The target is a bacterial cupin domain-containing protein, and the sequence used here may be just one domain of it. Its site spans several strands and their neighboring loops, where aromatic rings and exposed backbone lie among acidic side chains and arginines.

Target sequence: MNEPVRYPALQVVDLEAEGAKVTDSYRNMVINRVNGSCLRLAVFDGNYRWHYHPKSDELFIVIEGCLALDLEGGRELHLHPWQSVTIPAMTVHRTRAIGRTVNLCFEELAAETVFVE

The starting design is a 94-residue minibinder that meets this site mainly through its first helix and a loop further along the chain.

Starting sequence: LNLTTDEWDDKDDAVEDELFIIDDPMIGIRDEARAAAYKEAGNHKLGGHSRRPLSKKEAALYKKYKAGYAGEMAKLKAMAAPLLELRAELLAMN

In silico complex, binder last:
Amino acid sequence: MNEPVRYPALQVVDLEAEGAKVTDSYRNMVINRVNGSCLRLAVFDGNYRWHYHPKSDELFIVIEGCLALDLEGGRELHLHPWQSVTIPAMTVHRTRAIGRTVNLCFEELAAETVFVE
Amino acid sequence: LNLTTDEWDDKDDAVEDELFIIDDPMIGIRDEARAAAYKEAGNHKLGGHSRRPLSKKEAALYKKYKAGYAGEMAKLKAMAAPLLELRAELLAMN
Repeated sequence: MNEPVRYPALQVVDLEAEGAKVTDSYRNMVINRVNGSCLRLAVFDGNYRWHYHPKSDELFIVIEGCLALDLEGGRELHLHPWQSVTIPAMTVHRTRAIGRTVNLCFEELAAETVFVE
Repeated sequence: LNLTTDEWDDKDDAVEDELFIIDDPMIGIRDEARAAAYKEAGNHKLGGHSRRPLSKKEAALYKKYKAGYAGEMAKLKAMAAPLLELRAELLAMN
């Protein structure tokens, strides 16, 4: 996946402003590149598909709203603004926004995604 | 498909937004069917987003309740098919 990076190095990004601009039902964009990884910003309200990443971890950070991370075995993690959690490789999960939610994700640029039912 | 960078970004954004709109109700259907299966099997504390392994009884009930949504699922999948093809084309472009 060769998704373009929205901002060059040495440009200050206001992440709250970037989230506030989004009027679509869903947006997920690569904000910055850091080595072989990236910072993503997502805006949504609703559910994202169950999936896992076979070879990479990812870090979720919420800046607005509430993000549930539903896990196998019935476990749930809930992130409120400025809370974060790492989801390790091979961990089946889904994200579920509870109201309009803006979250960041730090992950590998070339992260493989396997969707599950 | 010859697109500028801006045109690629606009099309990719639109495709992802529409796919989300279609995926969300499909996820809701699975959650509702799972919740109904749990409830009929006697697990009243579990919500449809709970992803523990289903018992044999729960799996049979889940299949039964999900089948009640077959028409709606087919409509949603038909709506998604051309968008999935376009996404694949966009991802293949440099």

All structures and binding effects described here are computed predictions, with no experimental measurements behind them. Each mutant is made from the best design so far, the incumbent, and compared with it.

The binder's I27, in the first helix, rests against the target's N47, Y48 and R49. What happens with I27Q? The mutant ranks far worse, and no reliable bound arrangement emerges. Glutamine puts a polar amide where a branched hydrocarbon was, so it probably gives up nonpolar packing against this target loop.

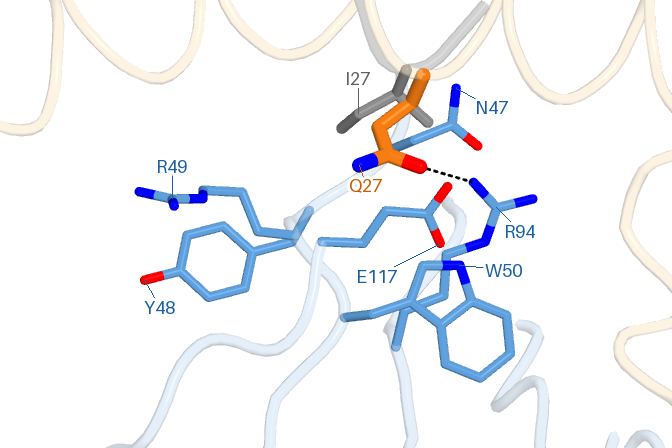
I27Q, with the old side chain in gray, the new one in orange and target residues, including N47, Y48 and R49, in blue. The close-ups each come from a single predicted structure, whose polar contacts are dashed; the text goes by what most predictions agree on, which may be fewer bonds.

What about I27A+R52M, which shortens that same side chain and replaces a binder loop arginine lying against the target's G73? This too ranks far worse, and the binder cannot be placed with confidence. Alanine may be too small to fill the isoleucine's space, though the effects of the two swaps cannot be separated.

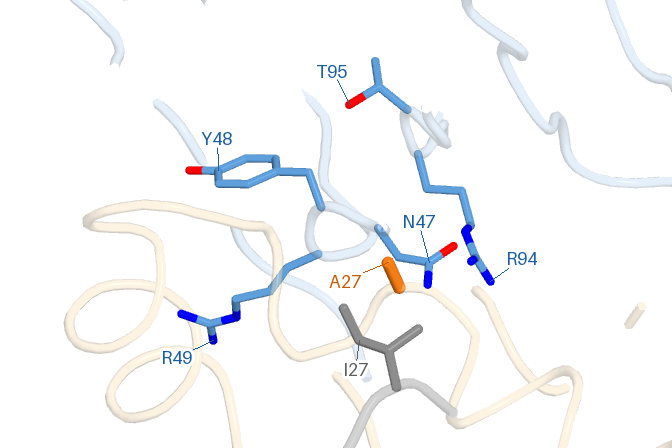
I27A, laid onto the earlier design's pose, beside target N47, Y48 and R49.

In the first helix, the binder's D17 sits near another acid, the target's D24. How does D17N fare? It is expected to enhance affinity, and this mutant becomes the incumbent. N17 lies against target D24 and hydrogen-bonds to the backbone of target S25 and Y26. The likely explanation is that asparagine keeps aspartate's size while shedding the repelling charge and adding a hydrogen-bond donor.

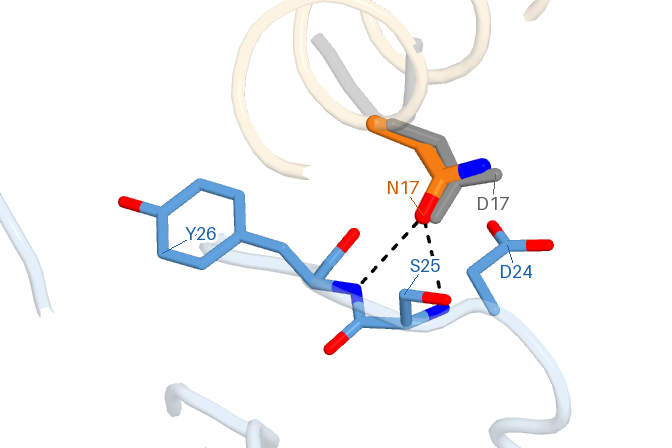
D17N with target D24, S25 and Y26.

Further along the helix, the binder's D31 forms a salt bridge with the target's R94. What does D31E do? It ranks far worse, leaving no dependable model of the complex. The charge is unchanged, so geometry is the suspect: an extra methylene may carry the carboxylate past the spot where it pairs well.

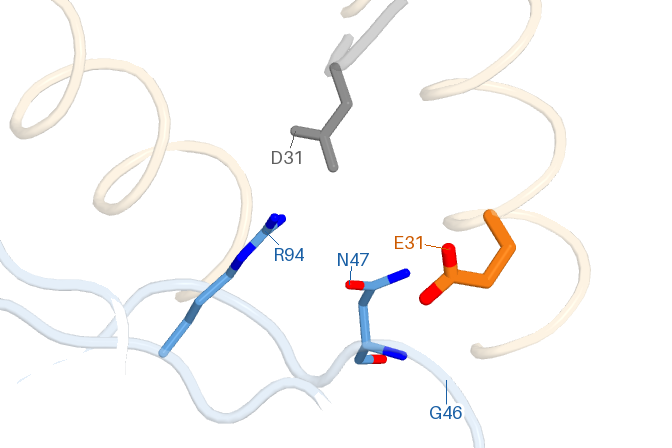
D31E, laid onto the earlier design's pose, near target G46, N47 and R94.

The binder's D24 hydrogen-bonds to target N47. Its loop residue R51 lies against target W50, forms salt bridges with E72 and E117, and pairs its backbone with that of G73 and G74. What follows from D24E+R51E? The pair is expected to reduce affinity sharply, and the binder's placement becomes uncertain. Putting an acid beside target E72 and E117 is a plausible cause, although neither swap is tested alone.

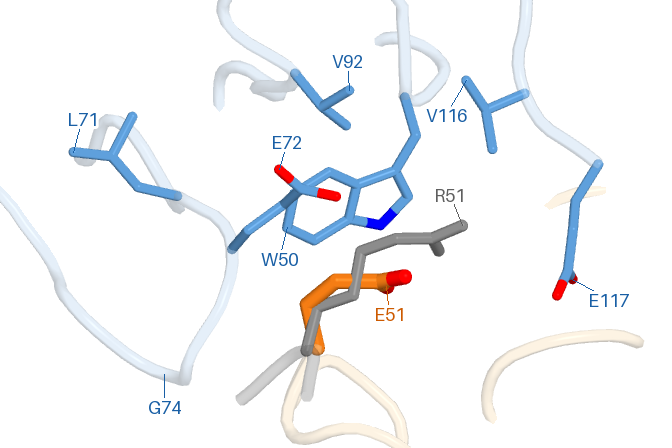
R51E among target W50, E72, G74 and E117.

Suppose the binder's I27, against target N47, Y48 and R49, becomes aromatic. Where does I27F rank? It ranks worse than the incumbent. The ring still touches target Y48 and R49 but loses N47. Since the complex holds together in the model, as it does not with glutamine, nonpolar character seems to matter here, with isoleucine's shape the better fit.

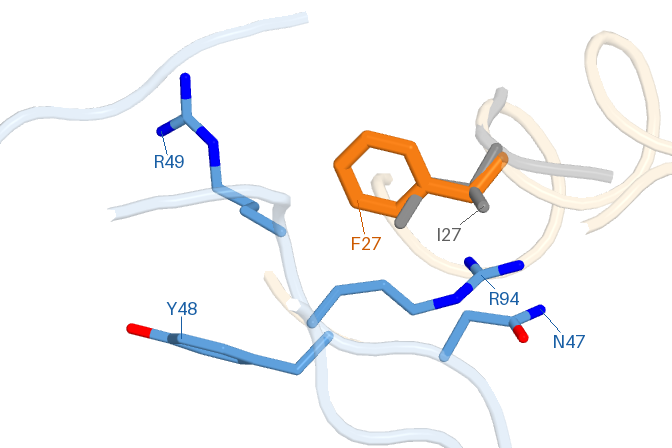
I27F beside target N47, Y48, R49 and R94.

The binder's F20, also in the first helix, nestles among the target's S25, Y26, F44 and G46. What is the effect of F20Q? The swap is expected to reduce affinity. Glutamine gains a hydrogen bond to the backbone of target N47, but keeps only Y26 of the former partners. That bond apparently cannot repay the loss of a ring's broad contact with an aromatic patch.

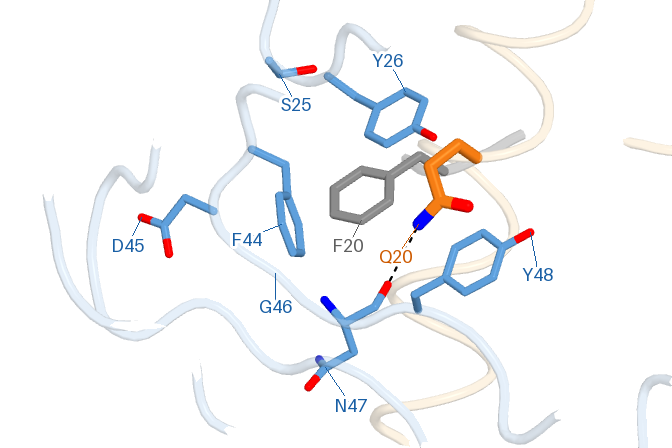
F20Q with target S25, Y26, F44, G46 and N47.

The binder's helical D13 forms salt bridges with target R6 and R27, while its R51 engages target W50, E72 and E117. How does D13N+R51W compare? It ranks far worse, with no trustworthy binding geometry. Each swap removes a charge that complements the target, and tryptophan also adds rigid bulk, so either or both could be responsible.

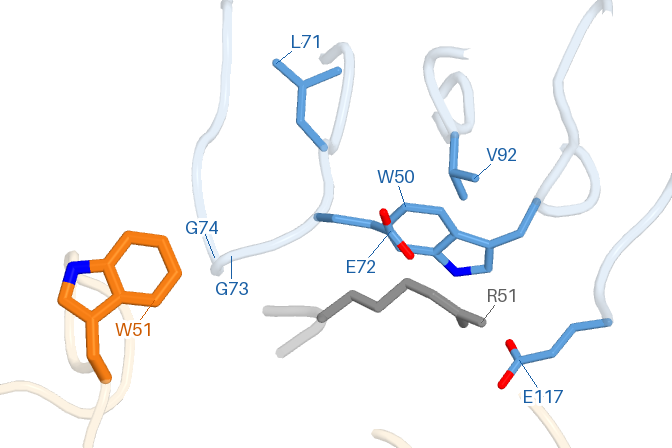
R51W, laid onto the earlier design's pose, near target W50, E72, G73 and E117.

In the first helix, the binder's R34 only grazes the target's E117. What comes of R34H? A large reduction in affinity is predicted, and the binder has no reliable position. So faint a contact does not explain the result.

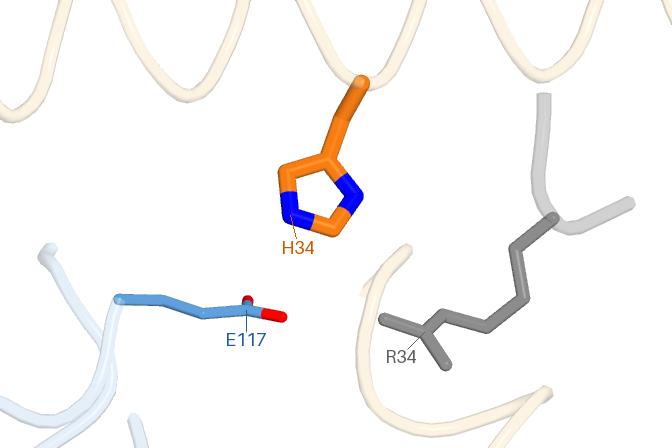
R34H, laid onto the earlier design's pose, with target E117.

The binder's I21 touches the target's S25 from the same helix. What does I21Y bring? The mutant ranks worse. Tyrosine still touches S25, but the binder's N17 loses its hydrogen bond to that residue and F20 loses contact with it too. The larger side chain may be nudging its neighbors out of place.

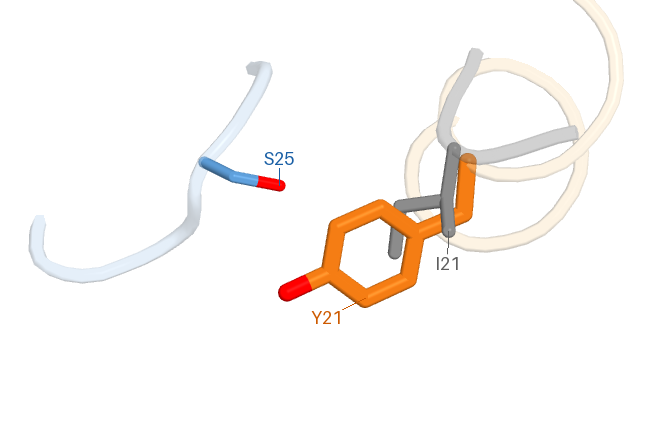
I21Y next to target S25.

Now take the binder's F20, on the patch around target Y26 and F44, together with its I21, on target S25. How does F20R+I21K do? It is expected to reduce affinity. R20 hydrogen-bonds to target Y26 and lies against Y26 and Y48, but no longer reaches F44 or G46, while K21 merely brushes target D24 and S25. Lost nonpolar packing at either position is a reasonable reading.

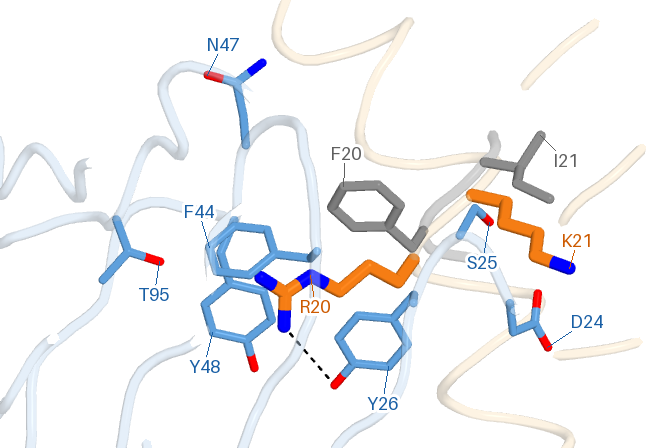
F20R+I21K with target D24, S25, Y26, F44 and Y48.

What of D31E+R51H, which alters the binder's partner for target R94 along with its partner for target W50, E72 and E117? The mutant ranks far worse and yields no convincing complex. D31E does as much alone, so this tells us little about histidine at position 51.

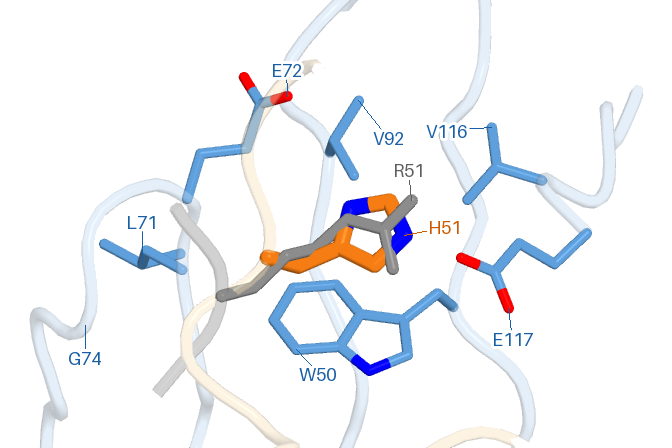
R51H among target W50, E72, G74 and E117.

And if the binder's R51, with its salt bridges to target E72 and E117, changes by itself, as in R51S? This ranks worse. Serine still touches target W50 and E72 and hydrogen-bonds to the backbone of L71 and G74, but the salt bridges are gone. That suggests arginine's reach and positive charge contribute something a small polar group cannot.

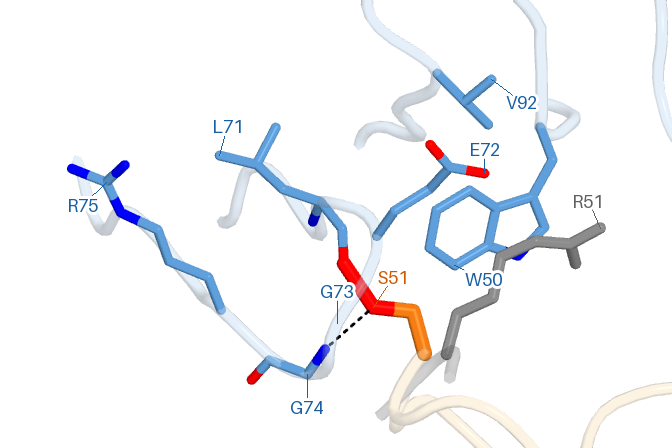
R51S with target W50, L71, E72 and G74.

The binder's N17 touches target D24 and bonds to the backbone of S25 and Y26, and its last residue, N94, touches target M1. Where does N17R+N94D land? It ranks about the same, so the incumbent stays. R17 makes a salt bridge with target D24 and lies against Y26 but gives up the backbone bonds, while D94 still touches M1. The binder's D13 also loses target R27, so gains and losses may cancel.

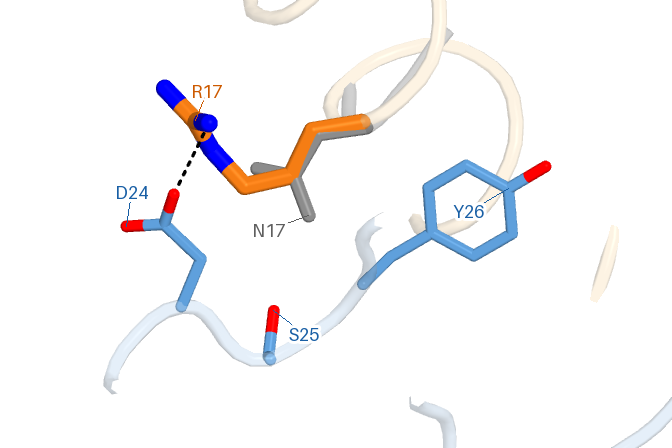
N17R beside target D24, S25 and Y26.

The binder's helical D24 hydrogen-bonds to both the side chain and backbone of target N47, whereas its loop residue G48 has no lasting contact. What results from D24Q+G48K? The mutant ranks better and becomes the incumbent, carrying D17N with it. Q24 keeps the bond to N47's backbone, and K48 uses its own backbone to bond to target R94. The binder's W8 gains contact with target P4, while its H49 loses contact with D70 and a hydrogen bond to E76. The new loop bond or a less negative binder could be helping, but neither swap can be credited alone.

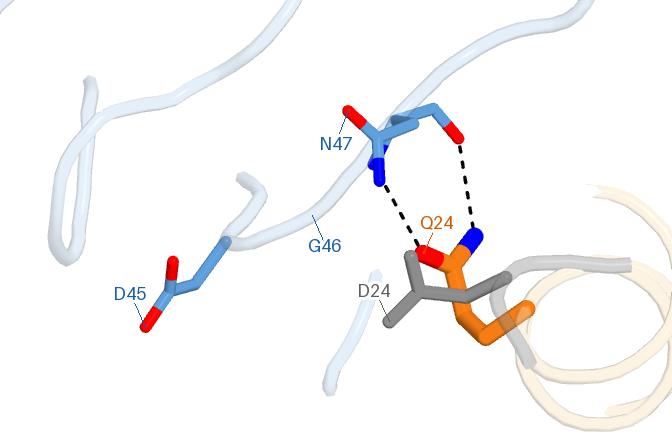
D24Q with target D45, G46 and N47.

Return to the binder's D13 and its salt bridges with target R6 and R27. What does D13Q change? Predicted affinity is about level, and the swap is not kept. Glutamine still lies against R27 and hydrogen-bonds to it, while the binder's R51 and Y62 gain hydrogen bonds to target E117. Together these may make up for the missing charge.

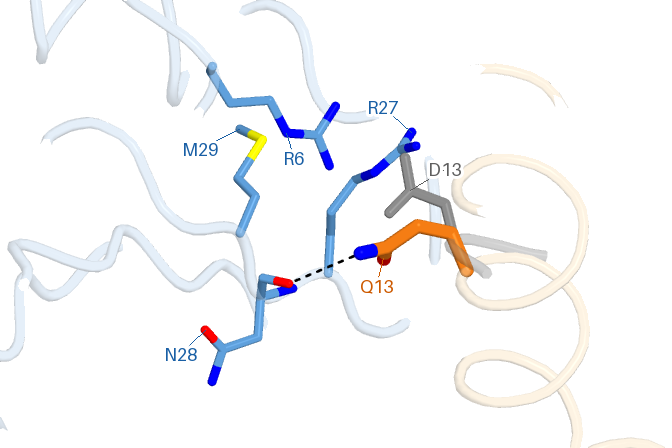
D13Q near target R6 and R27.

The binder's F20 now touches target S25, Y26, F44, D45 and G46, and its loop residue P53 just skims target E72. How does F20M+P53K rank? It roughly ties, leaving the incumbent in place. Methionine fits against target Y26, F44 and Y48, and K53 finds no steady partner. A flexible nonpolar chain seems able to stand in for the ring, at least in this pairing.

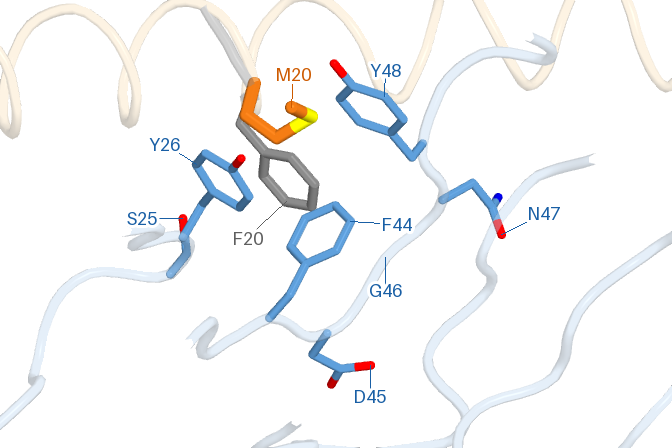
F20M among target Y26, F44 and Y48.

Early in the first helix, the binder's D12 lies close to the target's E3, acid beside acid. What does D12Y do? It is expected to enhance affinity, and the mutant takes over as incumbent. Tyrosine rests against E3, probably turning a repulsion into useful packing. Distant contacts shift as well: the binder's H49 gains a hydrogen bond to target R94, and its R34 loses a salt bridge with target E117.

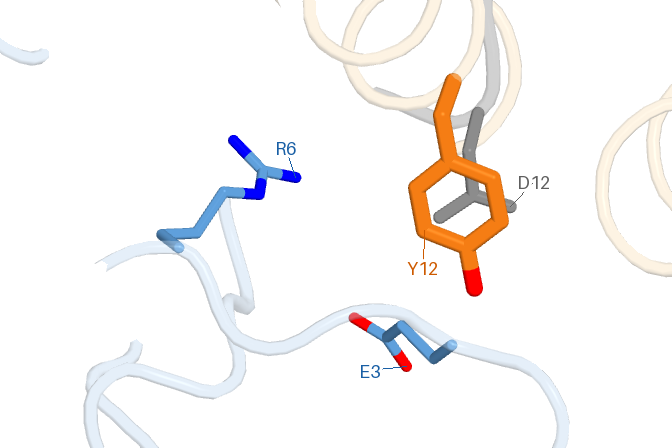
D12Y with target E3 and R6.

The best design overall is therefore D12Y+D17N+D24Q+G48K. It ranks far better than the start, and its interface is predicted with confidence.

Final sequence: LNLTTDEWDDKYDAVENELFIIDQPMIGIRDEARAAAYKEAGNHKLGKHSRRPLSKKEAALYKKYKAGYAGEMAKLKAMAAPLLELRAELLAMN

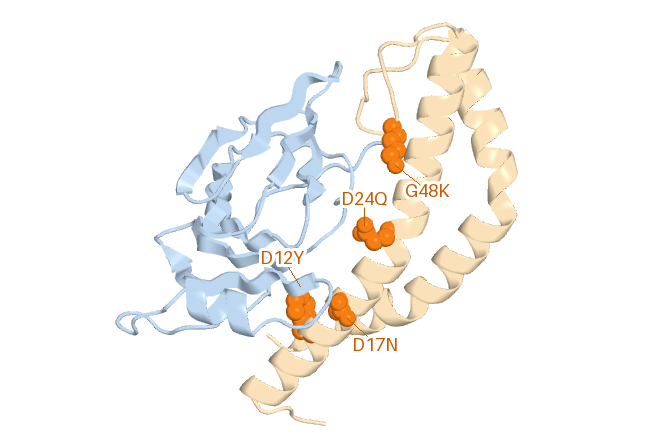
The whole final complex, with the target in pale blue, the binder in pale orange and the side chains that differ from the start as orange spheres.

What, then, does this target want from a binder? The predictions favor a helix with a nonpolar center: isoleucine at 27 against target N47, Y48 and R49, phenylalanine or perhaps methionine at 20 against target Y26 and F44, and isoleucine over tyrosine at 21. Around that center they favor well-placed charges, with a short aspartate at 31 for target R94 and a loop arginine at 51 reaching over target W50 toward E72 and E117. Arginine is also preferred to histidine at 34, for reasons the contacts leave open, while position 13 accepts aspartate or glutamine.

Where the binder faces the target's acidic E3 and D24, the predictions favor dropping its own acids, for tyrosine at 12 and a backbone-bonding asparagine at 17. Glutamine at 24 and lysine at 48 are favored as a pair. They argue against placing acid beside acid, putting polar side chains at 20 or 27, enlarging 27 to a ring, lengthening the acid at 31, and giving up the arginine at 51.